# Designing a minibinder against a Trm112 family protein

The target was a Trm112 family protein from a Nitrosopumilales archaeon.

Target sequence: MRRSMLDILACPIDKYYPLELIEIDTAEDKIIKENVIKEGILFCSQCSRFYPIIEEIPVMLPDELRDKEKDIQFLQKWQEKIPSKIIKNGNPWHL

Starting binder sequence: QSLKEVIADQKRAFLEAAGDEEAADEMAETFSSLVDPAESRPLSEEDRELLTELIKENFAIAAKLLKEKNQ

Folding the sequences together gives this model.
Amino acid sequence: MRRSMLDILACPIDKYYPLELIEIDTAEDKIIKENVIKEGILFCSQCSRFYPIIEEIPVMLPDELRDKEKDIQFLQKWQEKIPSKIIKNGNPWHL
Amino acid sequence: QSLKEVIADQKRAFLEAAGDEEAADEMAETFSSLVDPAESRPLSEEDRELLTELIKENFAIAAKLLKEKNQ
Repeated sequence: MRRSMLDILACPIDKYYPLELIEIDTAEDKIIKENVIKEGILFCSQCSRFYPIIEEIPVMLPDELRDKEKDIQFLQKWQEKIPSKIIKNGNPWHL
Repeated sequence: QSLKEVIADQKRAFLEAAGDEEAADEMAETFSSLVDPAESRPLSEEDRELLTELIKENFAIAAKLLKEKNQ
């Protein structure tokens, strides 16, 4: 995901803008000569929902269509880099 | 093609693939909420392509999850 995407994305659940970006893993894109977010989180401060960025793709699904097991594994994998407000109190689930 | 038209096309394809009208409606509403700021102002072609890809990838992820649940 490019950082400029923050300018155009709202929370898919409550329309809150802007979302907060948590960068976990970044890499240089050889074509655009810029860093892109490979792994990270988009966070809505209004509803406390987190949206994982996986392999550069923000996964921004409604709660009923989310995979709880994969989301928990994502939080466990990156726990040391994720703020406690997300790890302990994030929606729809947390550690 | 407008982002709203992309969402409508993805909803139709999702319904054909997954057969779940409630899920298709929910996906379409979710991504309409996400793109509302982008539809109210000019977008670069690059930004429009990025949002189009994001919408398509998320509909594909959701369809895969529903197929796995129905097996």

Binding was never measured; every structure and outcome here came from computational prediction.

## Design 1: p.Glu26Tyr and p.Leu34Ile

Together, p.Glu26Tyr and p.Leu34Ile were predicted to be neutral, so the starting binder remained the parent sequence. In the binder's second helix, Tyr26 still lay against target Pro62 and Glu64, but no longer put a negative charge beside the latter. Ile34 kept leucine's contact with target Met60 and lost Leu9 and Pro12. Reduced repulsion and lost packing may have offset each other.

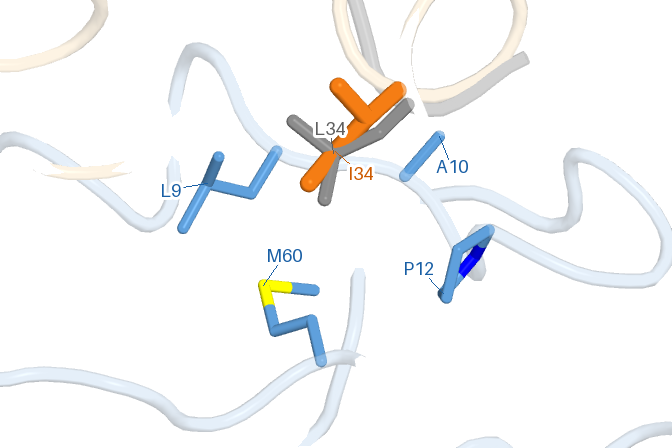
The p.Leu34Ile substitution, with the old side chain in gray, the new one in orange, and target Leu9, Ala10, Pro12 and Met60 in blue. Throughout, dashed lines are the polar contacts of just the one model drawn; the text follows the consensus of the predictions, so the two can differ.

## Design 2: p.Asp47Tyr

The substitution p.Asp47Tyr was predicted to be strongly deleterious and was discarded. Asp47, in the binder's third helix, had rested against target Ile8. The tyrosine variant could not be placed reliably, so no contacts explain the result, though the ring may have been too bulky.

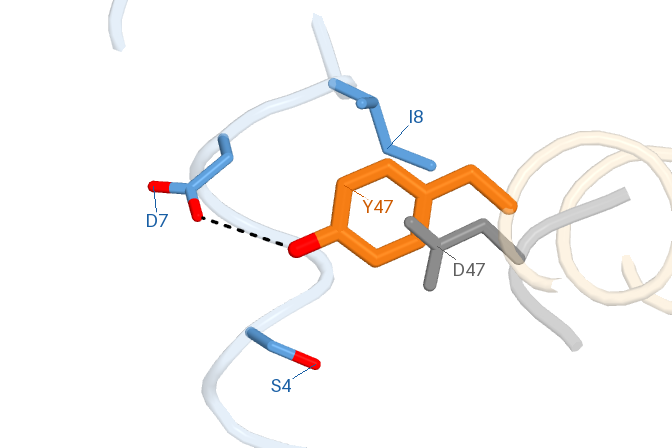
The p.Asp47Tyr substitution with target Ser4, Asp7 and Ile8.

## Design 3: p.Leu65Ala

On its own, p.Leu65Ala was predicted to be harmless, and the parent sequence stayed unchanged. The binder's Leu65, late in the third helix, had touched target Asp67, whereas alanine made no lasting contact. A hydrophobic side chain beside a charged residue apparently contributed little.

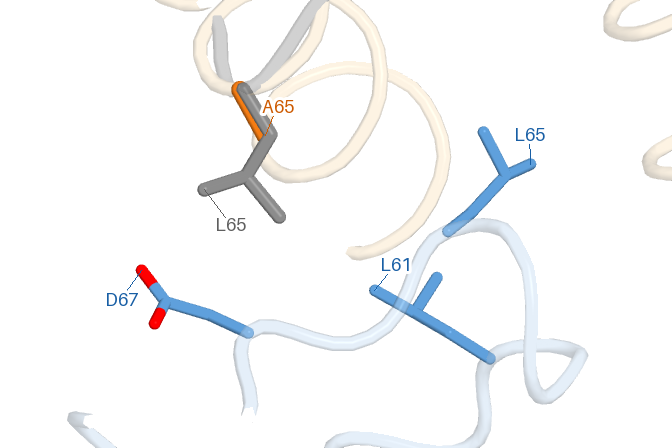
The binder's p.Leu65Ala substitution with target Leu61, Leu65 and Asp67.

## Design 4: p.Leu34Ile and p.Asp36Trp

Combining p.Leu34Ile with p.Asp36Trp gave a better predicted binder, which became the parent sequence. Ile34 preserved leucine's contacts with target Leu9, Pro12 and Met60. Further along the second helix, Trp36 gave up aspartate's salt bridge to target Lys15 and only grazed Ile8. Meanwhile, binder Pro37 reached target Tyr17, and binder Leu43 reached target Ile8.

Tryptophan's own contacts did not explain the gain, which may have come from neighbouring residues settling closer. Neither substitution was tested alone.

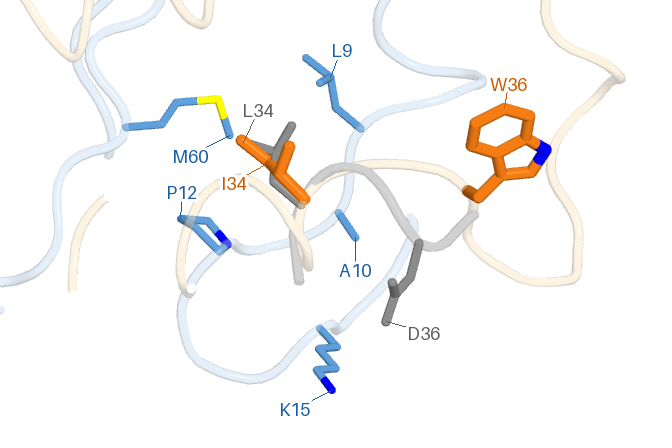
The p.Leu34Ile and p.Asp36Trp substitutions with target Leu9, Ala10, Pro12, Lys15 and Met60.

## Design 5: p.Ile34Tyr and p.Ser40Leu

The pair p.Ile34Tyr and p.Ser40Leu was predicted to be neutral and was not kept. Tyr34 covered the same hydrophobic patch as isoleucine and added target Ala10. At the end of the second helix, Leu40 leaned on target Tyr17, where serine had only brushed Asp7 and Tyr17. Binder Leu43 lost target Ile8, however, perhaps cancelling those gains.

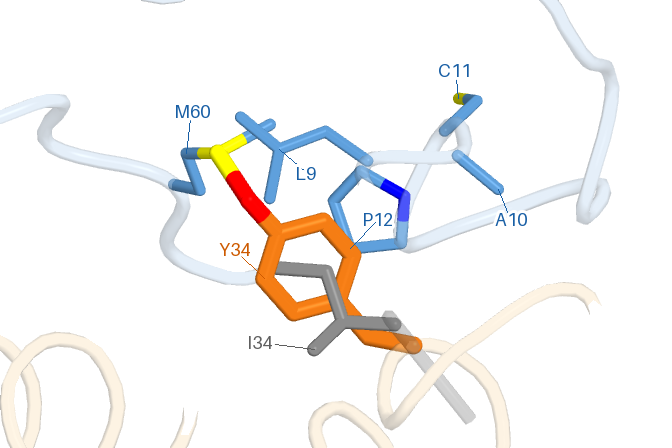
The p.Ile34Tyr substitution with target Leu9, Ala10, Cys11, Pro12 and Met60.

## Design 6: p.Arg41Lys and p.Leu51Glu

Introducing p.Arg41Lys and p.Leu51Glu was predicted to be harmless, leaving the parent sequence in place. Arg41, in the binder's loop, had formed a salt bridge with target Asp7, and Leu51 in the third helix had touched target Ile8. Neither replacement held a contact. New interactions, including a hydrogen bond from binder Ser33 to target Lys15, may have compensated.

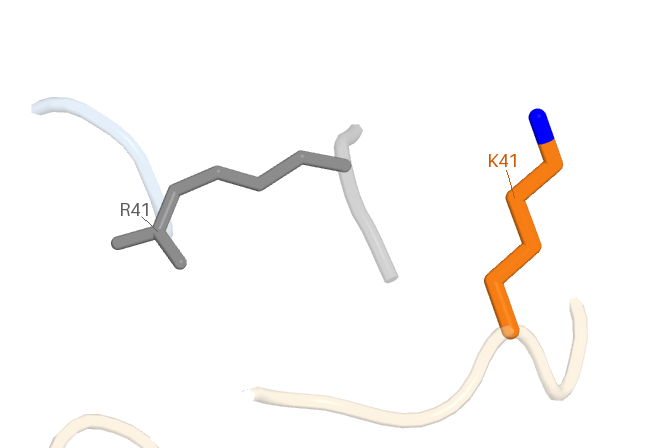
The p.Arg41Lys substitution, with the old binder overlaid on the new pose and no target residue near enough to draw.

## Design 7: p.Pro37Leu and p.Leu65Met

With p.Pro37Leu and p.Leu65Met, the design was a comparable predicted binder and was not adopted. Leu37 met target Ile8 and Tyr17 just as proline had, suggesting that either nonpolar residue could serve. Binder Met65 retained target Asp67 but lost target Leu65 and Arg66. Elsewhere, binder Trp36 gained a hydrogen bond to the backbone of target Lys15.

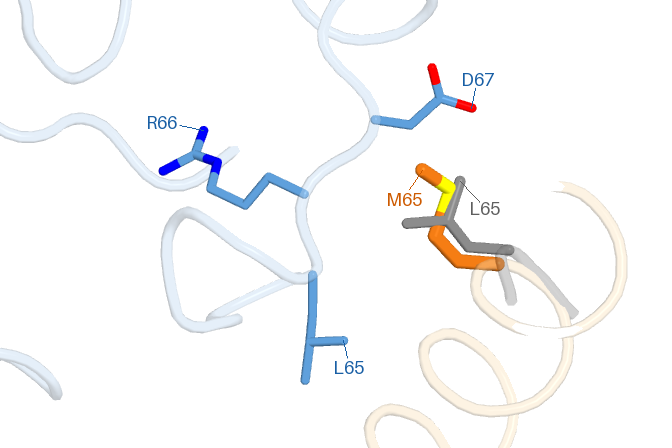
The binder's p.Leu65Met substitution with target Leu65, Arg66 and Asp67.

## Design 8: p.Leu50Glu

The single substitution p.Leu50Glu was predicted to be beneficial and entered the parent sequence. In the third helix, Leu50 had lain against target Arg2 and Met5. Glutamate kept both, reached Met1, and formed a salt bridge with Arg2 as well as a hydrogen bond to its backbone. Binder Asp47 also took over from Glu46 in pairing with that arginine.

Glutamate probably suited this site because its methylene groups preserved packing while its carboxylate complemented the target's positively charged N-terminal end.

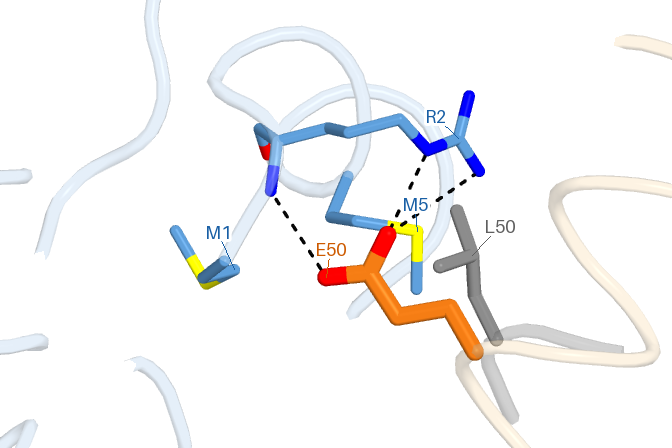
The p.Leu50Glu substitution with target Met1, Arg2 and Met5.

## Design 9: p.Met27Asp and p.Leu65Tyr

The design carrying p.Met27Asp and p.Leu65Tyr was a poorer predicted binder and was dropped. Met27, in the second helix, had nestled against target Leu61, Pro62 and Leu65, all of which aspartate lost. Binder Tyr65 kept target Arg66 and Asp67 but not target Leu65. Putting a short, charged side chain opposite a hydrophobic patch was a plausible cause, although the tyrosine may have contributed.

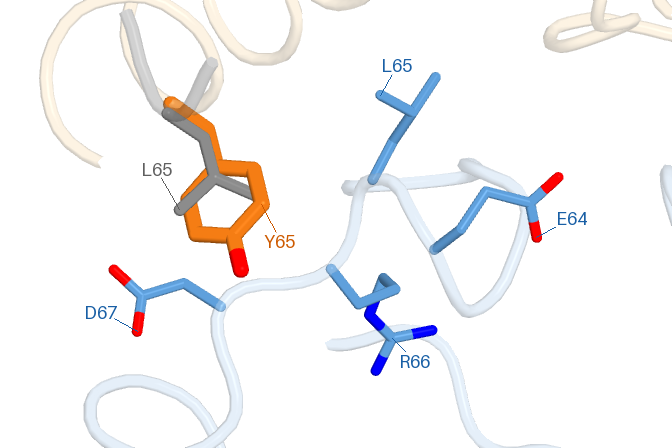
The binder's p.Leu65Tyr substitution with target Glu64, Leu65, Arg66 and Asp67.

## Design 10: p.Ser33Ala and p.Lys69Arg

Jointly, p.Ser33Ala and p.Lys69Arg were predicted to be helpful, and both joined the parent sequence. In the second helix, Ala33 kept serine's contact with target Lys15 and added Pro12. Near the binder's C-terminus, Lys69 had scarcely reached target Glu64, whereas arginine hydrogen-bonded to the backbone of Glu64 and Arg66.

Alanine favors helices and suits a nonpolar proline ring, while arginine's broad guanidinium group can span backbone carbonyls. Either or both could have produced the gain.

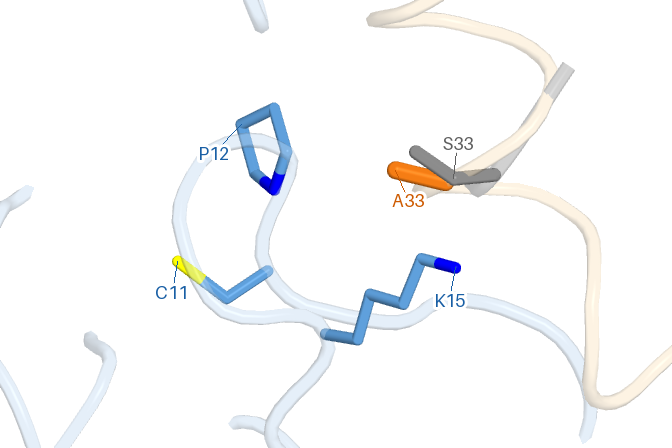
The p.Ser33Ala substitution with target Cys11, Pro12 and Lys15.

## Design 11: p.Ala23Ile

The substitution p.Ala23Ile was predicted to be harmful and was rejected. Early in the second helix, alanine and isoleucine both touched target Leu65. Further away, binder Ile34 lost target Met60 and binder Trp36 lost target Lys15, although binder Phe31 gained packing. The larger, branched side chain may have shifted how the helix sat.

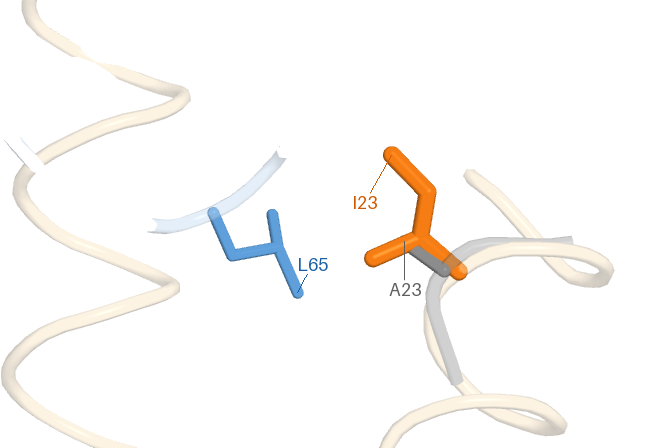
The p.Ala23Ile substitution with target Leu65.

## Design 12: p.Ile34Val and p.Leu66Ala

The combination of p.Ile34Val and p.Leu66Ala was predicted to be neutral and was not carried forward. Val34 retained the backbone-to-backbone hydrogen bond with target Ala10 and the contacts with Pro12 and Met60. In the third helix, Ala66 only skimmed target Leu65, where leucine had packed. Added contacts from binder Phe31 and Leu54 to target Met60 may have made up the difference.

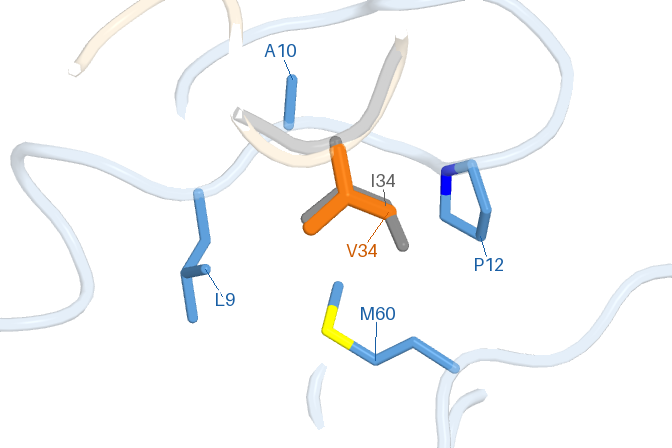
The p.Ile34Val substitution with target Leu9, Ala10, Pro12 and Met60.

## Design 13: p.Asp47Asn and p.Glu57Asp

Pairing p.Asp47Asn with p.Glu57Asp was predicted to be deleterious, so the parent sequence stood. Asn47 still hydrogen-bonded to target Ser4 and touched Ile8, and it added Met5, but the salt bridge with Arg2 was gone. Further along the third helix, Asp57 kept glutamate's contact with target Ile57. The missing charge at position 47 was the likelier explanation, though it was not isolated.

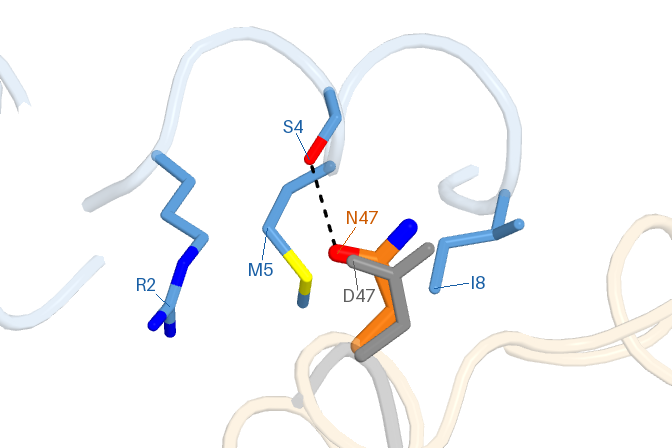
The p.Asp47Asn substitution with target Arg2, Ser4, Met5 and Ile8.

## Design 14: p.Ala38Glu and p.Leu43Ala

The substitutions p.Ala38Glu and p.Leu43Ala yielded a poorer predicted binder, which was set aside. Ala38 in the second helix and Leu43 in the following loop had both covered target Ile8, and neither replacement maintained a contact. Binder Pro37 lost Ile8 too. Uncovering this hydrophobic residue probably mattered, whichever substitution was responsible.

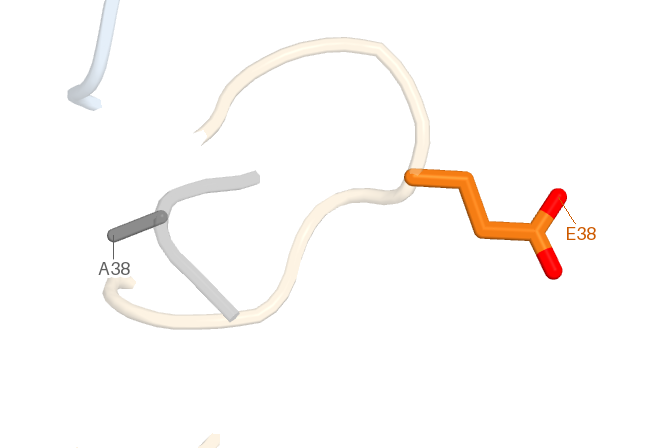
The p.Ala38Glu substitution, with the old binder overlaid on the new pose and no target residue near enough to draw.

## Design 15: p.Glu50Arg

By itself, p.Glu50Arg was predicted to be severely harmful and was not retained. Glutamate's bonds to target Arg2 and its contact with Met5 vanished. Arg50 instead formed a salt bridge with target Glu64, previously at the other end of the interface. This suggested that repulsion from Arg2 had pushed the binder into a different pose.

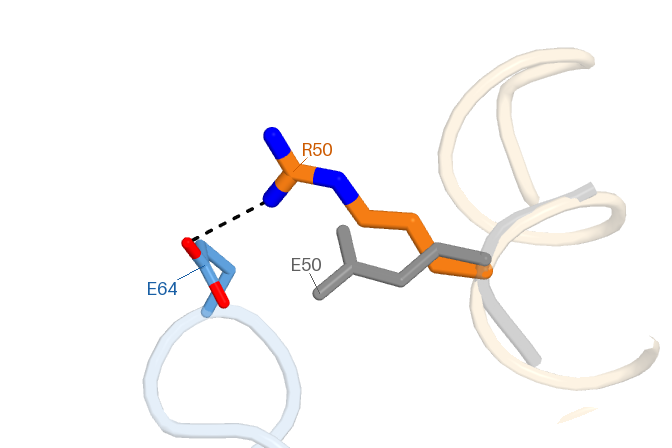
The p.Glu50Arg substitution with target Glu64, shown with the old binder overlaid on the new pose.

## Design 16: p.Glu46Tyr and p.Leu65His

Together, p.Glu46Tyr and p.Leu65His were predicted to be deleterious and were left out. Early in the third helix, Tyr46 kept its backbone hydrogen bond to target Arg2 and reached Ile32. Binder His65 kept target Asp67, lost target Leu65 and hydrogen-bonded to the backbone of Arg66, while binder Arg69 lost its own bond there. Less negative charge near Arg2, or competition with Arg69, could have accounted for the decline.

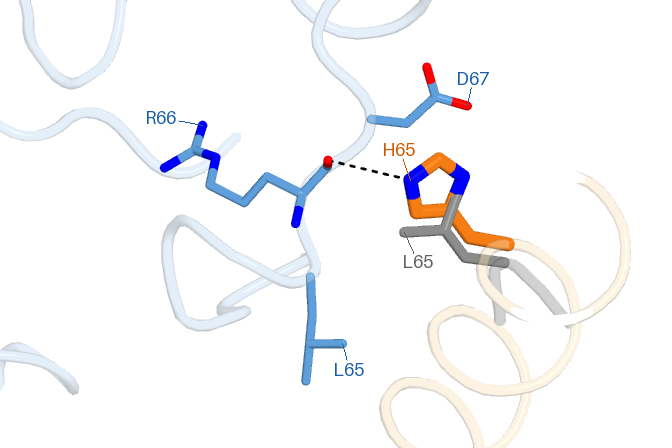
The binder's p.Leu65His substitution with target Leu65, Arg66 and Asp67.

## The final design

Design 10 was the best overall and a far better predicted binder than the starting sequence, with a confidently modelled interface. It carried p.Ser33Ala, p.Leu34Ile, p.Asp36Trp, p.Leu50Glu and p.Lys69Arg.

Final binder sequence: QSLKEVIADQKRAFLEAAGDEEAADEMAETFSAIVWPAESRPLSEEDREELTELIKENFAIAAKLLKERNQ

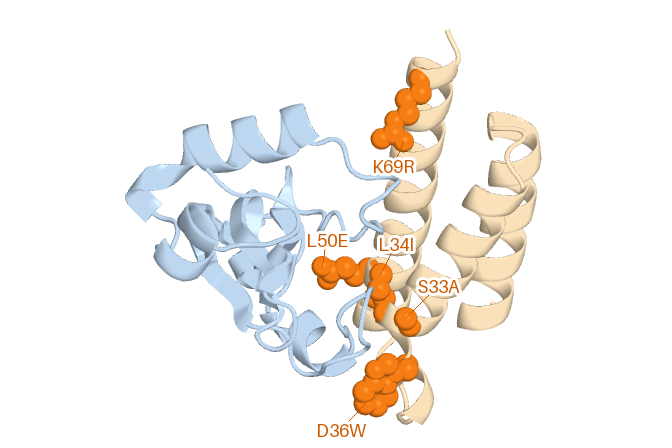
The whole final complex, with the target in pale blue, the binder in pale orange and side chains that differ from the start as orange spheres.

## What this target wants from a binder

The predictions favored acidic side chains facing target Arg2. Glutamate at binder position 50 had the clearest support, followed by aspartate at 47.

They also favored nonpolar cover for the target's hydrophobic surface: binder Met27 against target Leu61 and Leu65, binder Ala38 and Leu43 around target Ile8, and position 34 over target Pro12 and Met60, where leucine, isoleucine, valine and tyrosine were all tolerated. Binder Ala33 and Trp36 near target Lys15, and binder Arg69 bonded to the backbone of target Glu64 and Arg66, were favored as members of pairs. Binder Asn58 bonded to the backbone of target Pro58 and Met60 but was never varied.

The predictions argued against arginine at binder position 50, tyrosine at 47 and isoleucine at 23. Less certainly, because the substitutions came in pairs, they disfavored acids at 27 or 38, shortening Leu43, removing the charge at 46 or 47, and aromatic rings at 65, a position that accepted alanine or methionine.